The target is the bacterial large ribosomal subunit protein uL23.

Target sequence: MPVATFDPTIHILKPLMTERSTLLKEQFNQYVFAVLPTSTKTDVKRAVEELFKVKVSAVRTMNVKGKFRRFGKGGGFKSDWKKAIVTLKTGDKIELVDQVS

Starting binder: DKKEKLFKKLLKFRLKFIKLFRKYGYGNEKKYMKYFFTIMMLIEENKLKDTKKLLKLIKKFEKEIFKAIKENPEKIEKLFKELIKKIKEILKEQ

This is the structural model for those sequences.
Amino acid sequence: MPVATFDPTIHILKPLMTERSTLLKEQFNQYVFAVLPTSTKTDVKRAVEELFKVKVSAVRTMNVKGKFRRFGKGGGFKSDWKKAIVTLKTGDKIELVDQVS
Amino acid sequence: DKKEKLFKKLLKFRLKFIKLFRKYGYGNEKKYMKYFFTIMMLIEENKLKDTKKLLKLIKKFEKEIFKAIKENPEKIEKLFKELIKKIKEILKEQ
Repeated sequence: MPVATFDPTIHILKPLMTERSTLLKEQFNQYVFAVLPTSTKTDVKRAVEELFKVKVSAVRTMNVKGKFRRFGKGGGFKSDWKKAIVTLKTGDKIELVDQVS
Repeated sequence: DKKEKLFKKLLKFRLKFIKLFRKYGYGNEKKYMKYFFTIMMLIEENKLKDTKKLLKLIKKFEKEIFKAIKENPEKIEKLFKELIKKIKEILKEQ
């Protein structure tokens, strides 16, 4: 069965924001996301561009292994995930919705 | 951990939202992705003592947003903004 078109809504799982990622944003226009392990750099670039209406100049990815969890009601591995560092074209920025108050 | 349960719920909510929104053919579901990311960032950036209030609030608004997709899509943006406001209020209390 065909997967007819690129779906930008499935690749970006969540933003990763820390004190360090705030500095990356301000100084280097870089944004960090958790993405699907199967997402390529091209998938991430397209998804960010379509979702946030920005131009992406670079994407770096690194695979992150999930850890085994041994306590609680069941053991099991956490899923592997992929971290993506997305650099935007100068002048573009990603704005999340922060003006509701 | 407790945040993981919330993130898992939000990802499921997002998947269901996108599927239902596409079923109705409105054609602009991508713009709502920013609301989901904002909610996830608020949860990630804040220390949580208890997730029960947030989970209950998210489930309540999930129902209202899905109803709005079917009946009055113009309310969806207001509902997301109200959800974010209430999340911020709960996080302030913790």

Every structure and binding outcome here comes from computation rather than experiment.

## Round 1: positions 33 and 38

The binder's Met33 changes to Leu and Thr38 to Trp. Met33 rests against the target's Thr9 and Leu51, and Thr38 against its Val97. The pair is predicted to make binding much weaker, so the starting design remains the incumbent, the best so far.

No reliable bound arrangement emerges. Tryptophan may be too bulky here, or branched leucine may fit less well than flexible methionine.

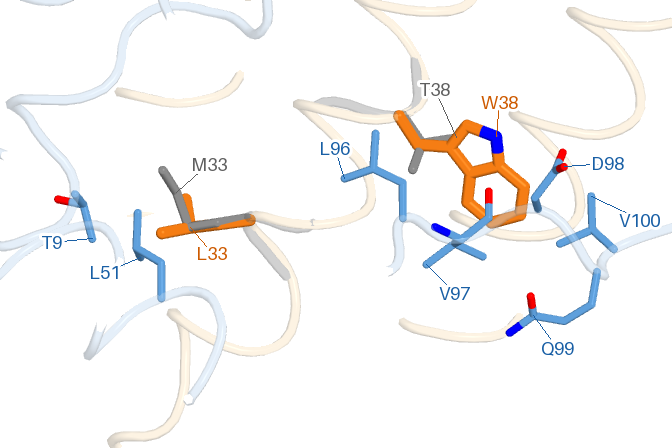
Thr38 to Trp and Met33 to Leu, overlaid on the earlier pose near target Thr9, Leu51 and Val97, with old side chains gray, new ones orange and target residues blue. Only one of the repeated predictions is pictured each time, with dashes for its possible hydrogen bonds; a bond that most other predictions lack is treated as absent in the text.

## Round 2: positions 30 and 41

Lys30 changes to Ile and Met41 to Ala. Lys30 touches the target's Pro8 and Leu51 and forms a salt bridge with its Glu50, but lies near its like-charged Lys53. Met41 meets the target's Pro15 and Met17. In the model, this form grips the target more tightly, and it becomes the incumbent.

Ile30 keeps the Pro8 and Leu51 contacts, while Ala41 only grazes the target. Shedding charge repulsion may outweigh the lost salt bridge, or alanine may relieve crowding; neither change is tested alone.

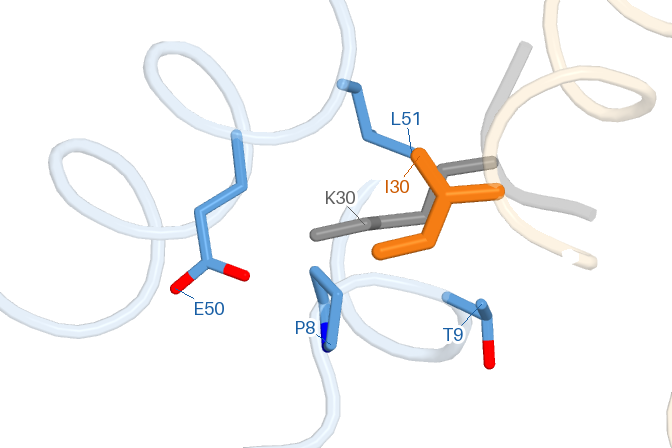
Lys30 to Ile, beside target Pro8, Glu50 and Leu51.

## Round 3: position 44

Glu44 changes to Gln. The glutamate forms a salt bridge with the target's Lys14 and touches its Met17. With this change applied, binding is expected to go up, and Gln44 is carried forward.

Gln44 still touches Met17 and hydrogen-bonds to the target backbone at Pro15 and Met17, while the binder's Phe37 gains contact with Lys14. An amide can both donate and accept hydrogen bonds, which probably suits exposed backbone better than a carboxylate does.

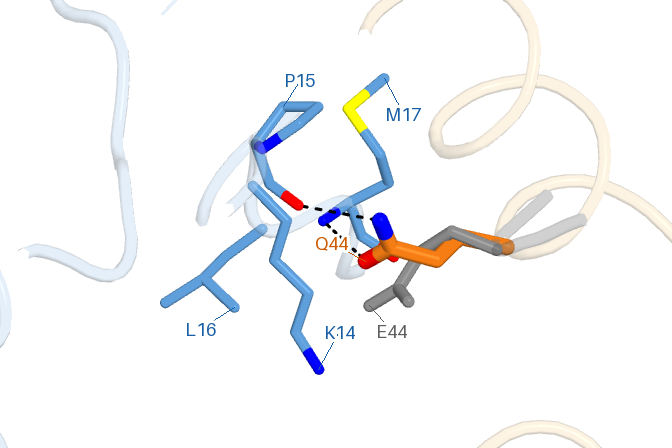
Glu44 to Gln, beside target Lys14, Pro15 and Met17.

## Round 4: positions 1, 26 and 47

Asp1 changes to Ser, Tyr26 to Val and Lys47 to Pro. All sit in binder loops without lasting target contact. The predictions suggest the binder may well bind more avidly, and all three join the incumbent.

The new residues also stay clear of the target, so contacts do not explain the gain. An effect on the binder's own fold is possible.

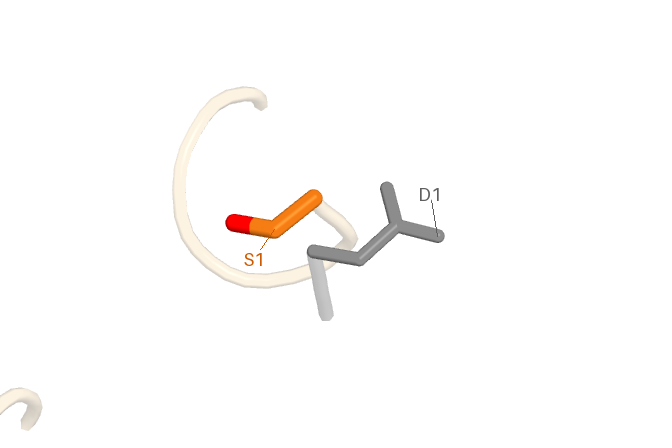
Asp1 to Ser, with no target residue near enough to draw.

## Round 5: positions 30 and 34

Ile30 changes to Pro and Lys34 to Arg, both in the binder's second helix. Ile30 lies against the target's Pro8 and Leu51; Lys34 has no regular partner. What this produces is much weaker predicted binding, and the incumbent stands.

The binder shifts. Pro30 meets the target's Leu51 and Lys53, Arg34 hydrogen-bonds to its Phe52 backbone, and contacts with its Met17, Leu96 and Val97 are lost. Proline, which restricts the backbone and lacks an amide hydrogen, is the likelier cause.

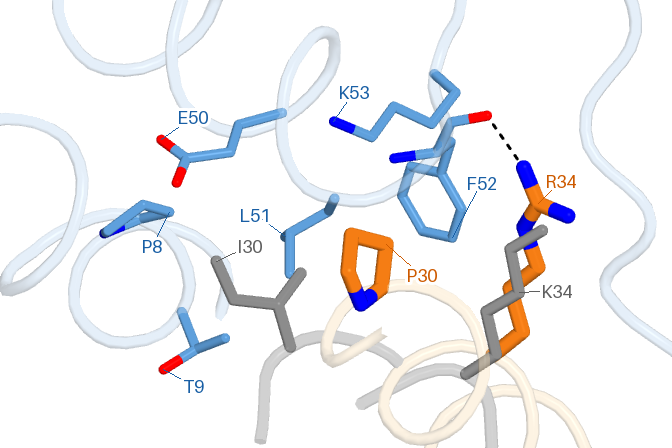
Ile30 to Pro and Lys34 to Arg, near target Pro8, Leu51, Phe52 and Lys53.

## Round 6: position 40

Met40, which leans on the target's Lys14, changes to Gln. This form is predicted to perform on a par with the incumbent, and is not kept.

Gln40 retains that contact and hydrogen-bonds to the target's Leu13 backbone. The binder's Arg22 gains a hydrogen bond to target Thr9, but its Leu11 leaves Leu13. Gains and losses may simply cancel.

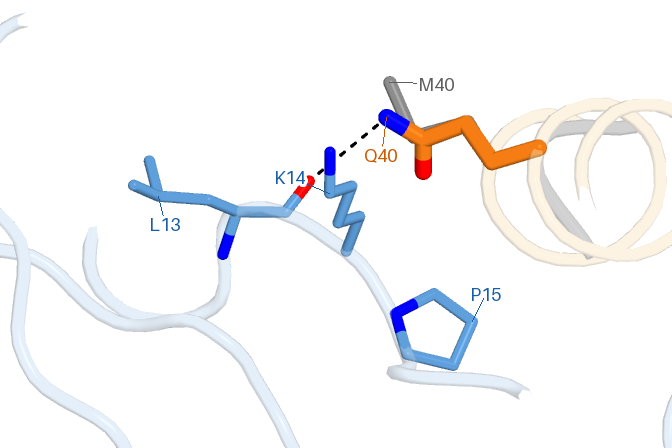
Met40 to Gln, beside target Leu13 and Lys14.

## Round 7: positions 30, 37 and 38

Ile30 changes to Pro, Phe37 to Leu and Thr38 to Ser. Ile30 covers the target's Pro8 and Leu51, and Phe37 nestles among its Ile12, Lys14, Pro15, Leu51 and Phe52. Thr38 touches target Leu96 and hydrogen-bonds to its backbone. Together the changes make computed binding far weaker, and they are dropped.

The model cannot place this binder with confidence. Leucine and serine both offer less nonpolar surface, but with proline also present, the blame cannot be divided.

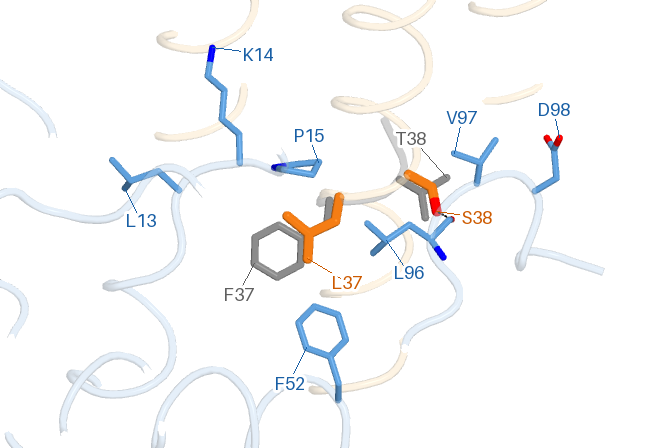
Phe37 to Leu and Thr38 to Ser, near target Pro15, Phe52 and Leu96.

## Round 8: positions 30 and 42

Ile30 changes to Pro and Leu42 to Ile. Ile30 contacts the target's Pro8 and Leu51, and Leu42 its Val97. This form is predicted to grip far less tightly, leaving the incumbent in place.

The binder moves: Pro30 meets the target's Phe52 and Lys53, Ile42 has no stable partner, and Thr38 loses its hydrogen bond to target Leu96. New contacts elsewhere, including a salt bridge from Arg22 to target Glu50, evidently do not compensate. Proline is again the main suspect.

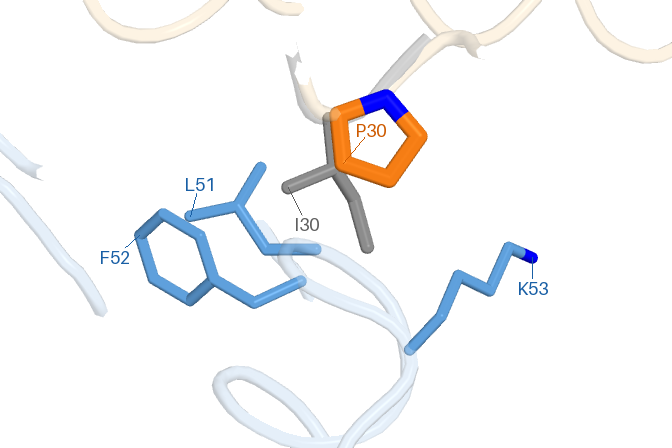
Ile30 to Pro, with the old binder overlaid on the new pose, near target Leu51, Phe52 and Lys53.

## Round 9: positions 34 and 46

Lys34 changes to Arg and the loop residue Asn46 to Tyr. Neither holds a steady contact with the target. With these applied, binding is expected to stay flat, and the incumbent is unchanged.

Arg34 brushes the target's Phe52 and Glu95, while Tyr46 finds no partner. Both probably lie too far out to contribute much.

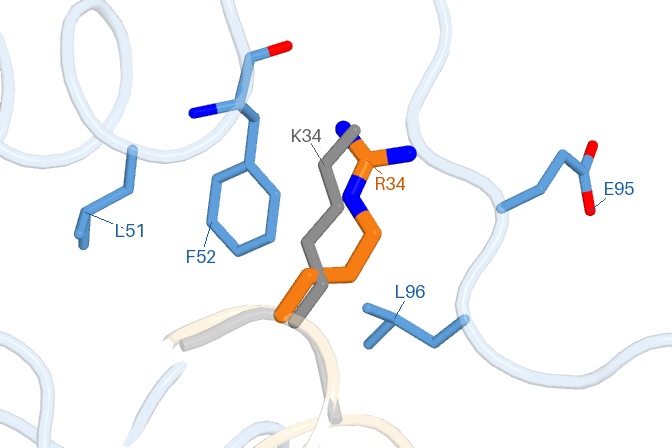
Lys34 to Arg, near target Phe52 and Glu95.

## Round 10: positions 11 and 37

Leu11 changes to Gln and Phe37 to Trp. Leu11, in the first helix, touches the target's Leu13, and Phe37 fills the hollow around its Pro15, Leu51 and Phe52. By prediction, this binder may well bind far less avidly, so it is set aside.

Gln11 only skims Leu13. Trp37 keeps the old neighbours and hydrogen-bonds to the Leu13 backbone, but the binder's Arg14 loses its own bond there, and its Leu42 leaves target Val97. The larger ring may disturb the fit, and polar glutamine may also cost something.

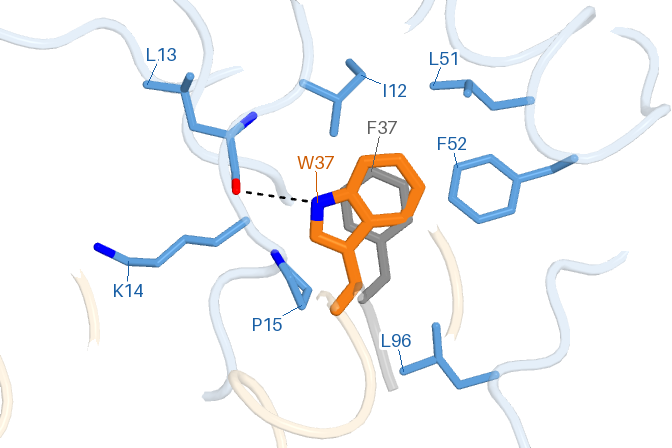
Phe37 to Trp, among target Ile12, Leu13, Pro15, Leu51 and Phe52.

## Round 11: positions 22 and 44

Arg22 changes to Asn and Gln44 to Tyr. Arg22 forms a salt bridge with the target's Asp7, and Gln44 hydrogen-bonds to its backbone at Pro15 and Met17. The modelled result is much weaker binding, and neither change is kept.

No dependable complex is found. Asparagine is short and uncharged, and tyrosine lacks the amide, so polar anchors at both ends of the interface are probably lost.

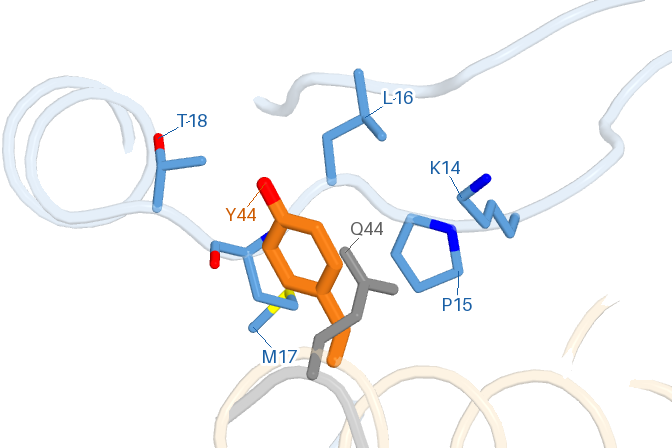
Gln44 to Tyr, overlaid on the earlier pose beside target Pro15 and Met17.

## Round 12: positions 4 and 9

Glu4 changes to Asp and Lys9 to Tyr, both in the first helix. Glu4 just reaches the target's Lys78; Lys9 has no lasting contact. This form is predicted to perform worse than the incumbent, which stays.

Asp4 makes a salt bridge with Lys78 and Tyr9 has no partner, so contacts do not account for the decline. Aspartate's poorer helix propensity might contribute.

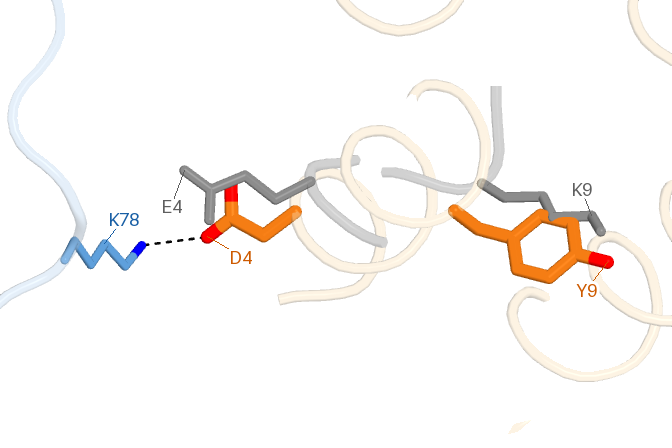
Glu4 to Asp and Lys9 to Tyr, with target Lys78.

## Round 13: position 37

Phe37, surrounded by the target's Ile12, Lys14, Pro15, Leu51 and Phe52, changes to Trp on its own. This makes predicted binding far weaker, and Phe37 is retained.

The model finds no convincing placement. Tryptophan alone could thus account for round 10, presumably because its double ring fits poorly in a site that suits phenylalanine.

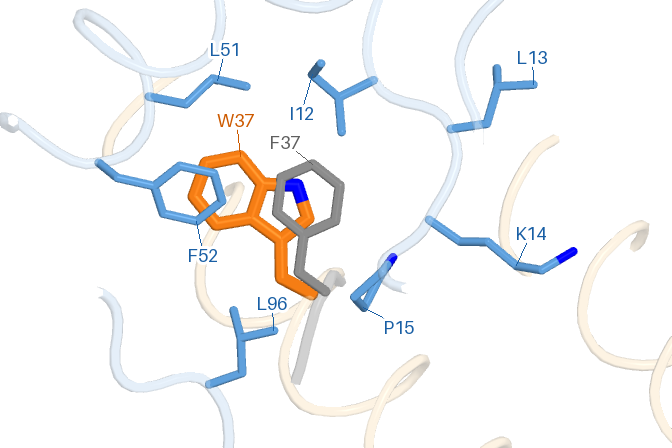
Phe37 to Trp, overlaid on the earlier pose among target Ile12, Pro15, Leu51 and Phe52.

## Round 14: position 22

Arg22, the salt-bridge partner of the target's Asp7, changes to Tyr. The Tyr22 form is computed to grip far less tightly and is discarded.

Its position on the target is uncertain. Tyrosine is long but uncharged, so this isolated change suggests that the charge pairing matters.

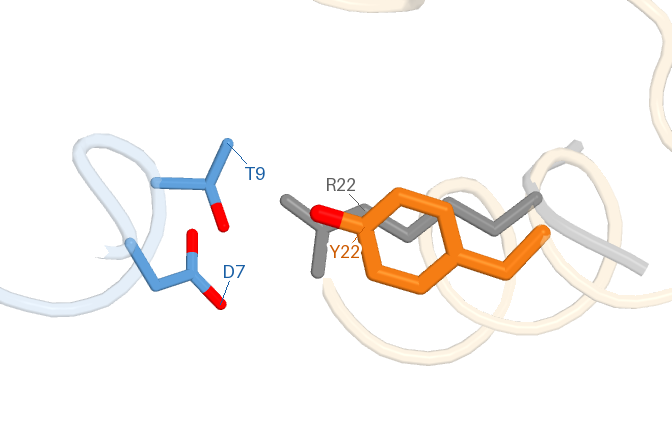
Arg22 to Tyr, overlaid on the earlier pose near target Asp7 and Thr9.

## Round 15: position 34

Lys34, which has no consistent target contact, changes to Arg alone. Binding is expected to stay level, and the incumbent keeps Lys34.

Arg34 touches the target's Phe52 and hydrogen-bonds to its backbone, apparently to little effect. This points to Pro30 as the source of the loss in round 5.

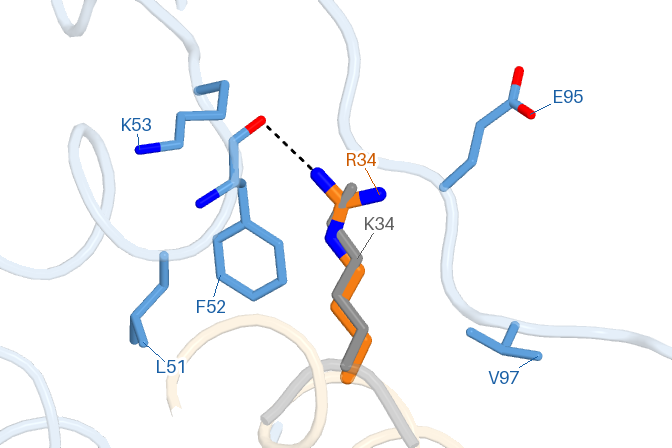
Lys34 to Arg, near target Phe52 and Glu95.

## Round 16: positions 22 and 44

Arg22 changes to Lys and Gln44 to Tyr. Arg22 pairs with the target's Asp7, and Gln44 bonds to its Pro15 and Met17 backbone. The model indicates that this binder may well bind much less avidly, and the incumbent holds.

Lys22 scarcely reaches Asp7, and Tyr44 touches Met17 without the hydrogen bonds. Arginine's longer reach and forked head may matter beyond its charge, though either change could drive the loss.

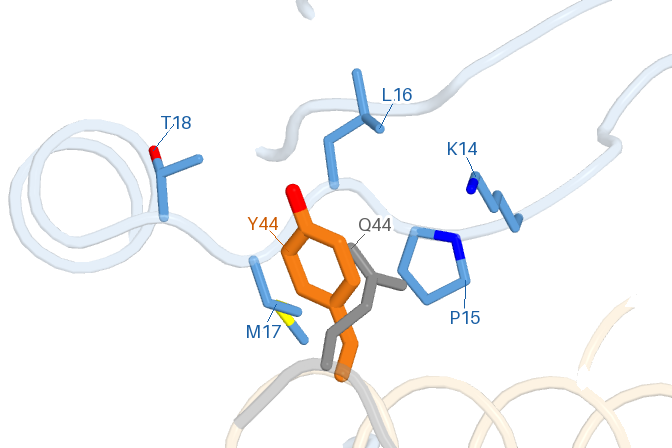
Gln44 to Tyr, beside target Pro15, Leu16 and Met17.

## Round 17: positions 18 and 34

Ile18 changes to Val and Lys34 to Asn. Ile18 rests on the target's Thr9, while Lys34 has no fixed partner. What the pair produces is essentially unaltered predicted binding, and it is not adopted.

Val18 still meets Thr9. Asn34 hydrogen-bonds to the target's Glu95 backbone and touches its Leu96 and Val97, while Thr38 moves its hydrogen bond from Leu96 to Val97. This stretch of target seems to accept alternative arrangements.

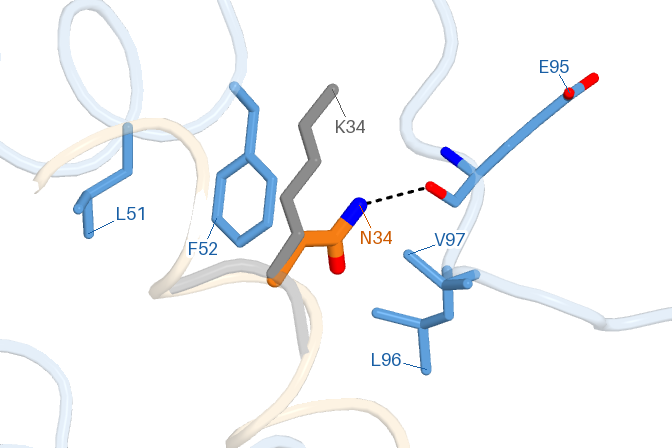
Lys34 to Asn, beside target Glu95, Leu96 and Val97.

## Round 18: positions 4 and 11

Glu4 changes to Val and Leu11 to Trp. Glu4 lightly touches the target's Lys78, and Leu11 sits against its Leu13. This form is predicted to perform far worse than the incumbent and is not carried forward.

Val4 has no steady contact, while Trp11 keeps Leu13 and reaches the target's Phe71. The binder also gains contacts with target Leu96 and Val100, so contacts leave the large loss unexplained.

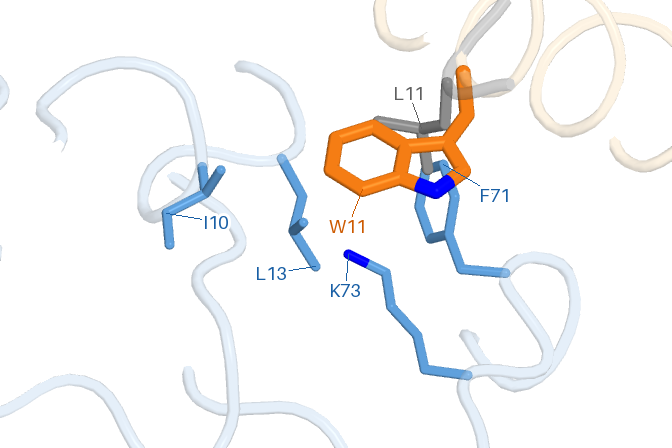
Leu11 to Trp, near target Leu13 and Phe71.

## The overall best design

The best design is the incumbent from round 4, carrying Ser1, Val26, Ile30, Ala41, Gln44 and Pro47. It is predicted to bind far better than the starting design, with a confidently modelled interface.

Final binder: SKKEKLFKKLLKFRLKFIKLFRKYGVGNEIKYMKYFFTIMALIQENPLKDTKKLLKLIKKFEKEIFKAIKENPEKIEKLFKELIKKIKEILKEQ

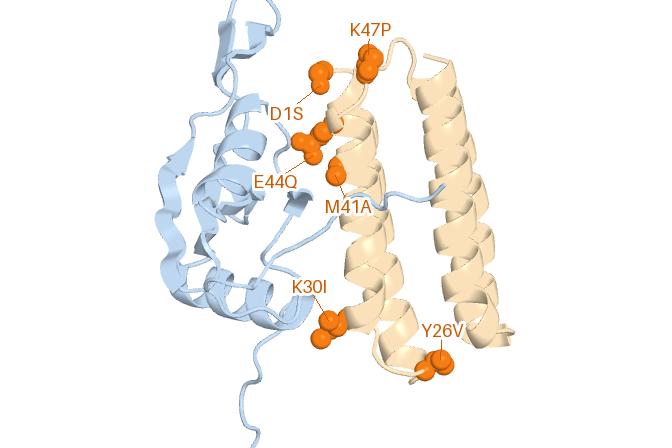
The final complex, with the target pale blue, the binder pale orange and side chains that differ from the start as orange spheres.

## What this target wants

The predictions favor a closely fitted nonpolar centre. The binder's Phe37 sits among the target's Ile12, Lys14, Pro15, Leu51 and Phe52, flanked by Ile30 and Met33 over Leu51. Thr38 and Leu42 meet the target's Leu96 and Val97, and small Ala41 suffices beside its Met17.

Around that centre, they favor specific polar partners: arginine at binder position 22 for the target's Asp7, and glutamine at 44 for its backbone at Pro15 and Met17. The binder's Arg14, never varied, bonds to the target backbone at Thr9, Ile12 and Leu13, with Leu11 and Ile18 adding nonpolar contact nearby. Binder positions 34 and 40 tolerate the polar replacements tried, and valine appears acceptable at 18.

The predictions argue against tryptophan at 37, losing arginine at 22 and proline at 30. Tryptophan at 11 or 38 and tyrosine at 44 are also suspect, though tested only alongside other changes. Extra contacts at the rim bring no dependable predicted gain, so preserving the central fit and its polar anchors comes first.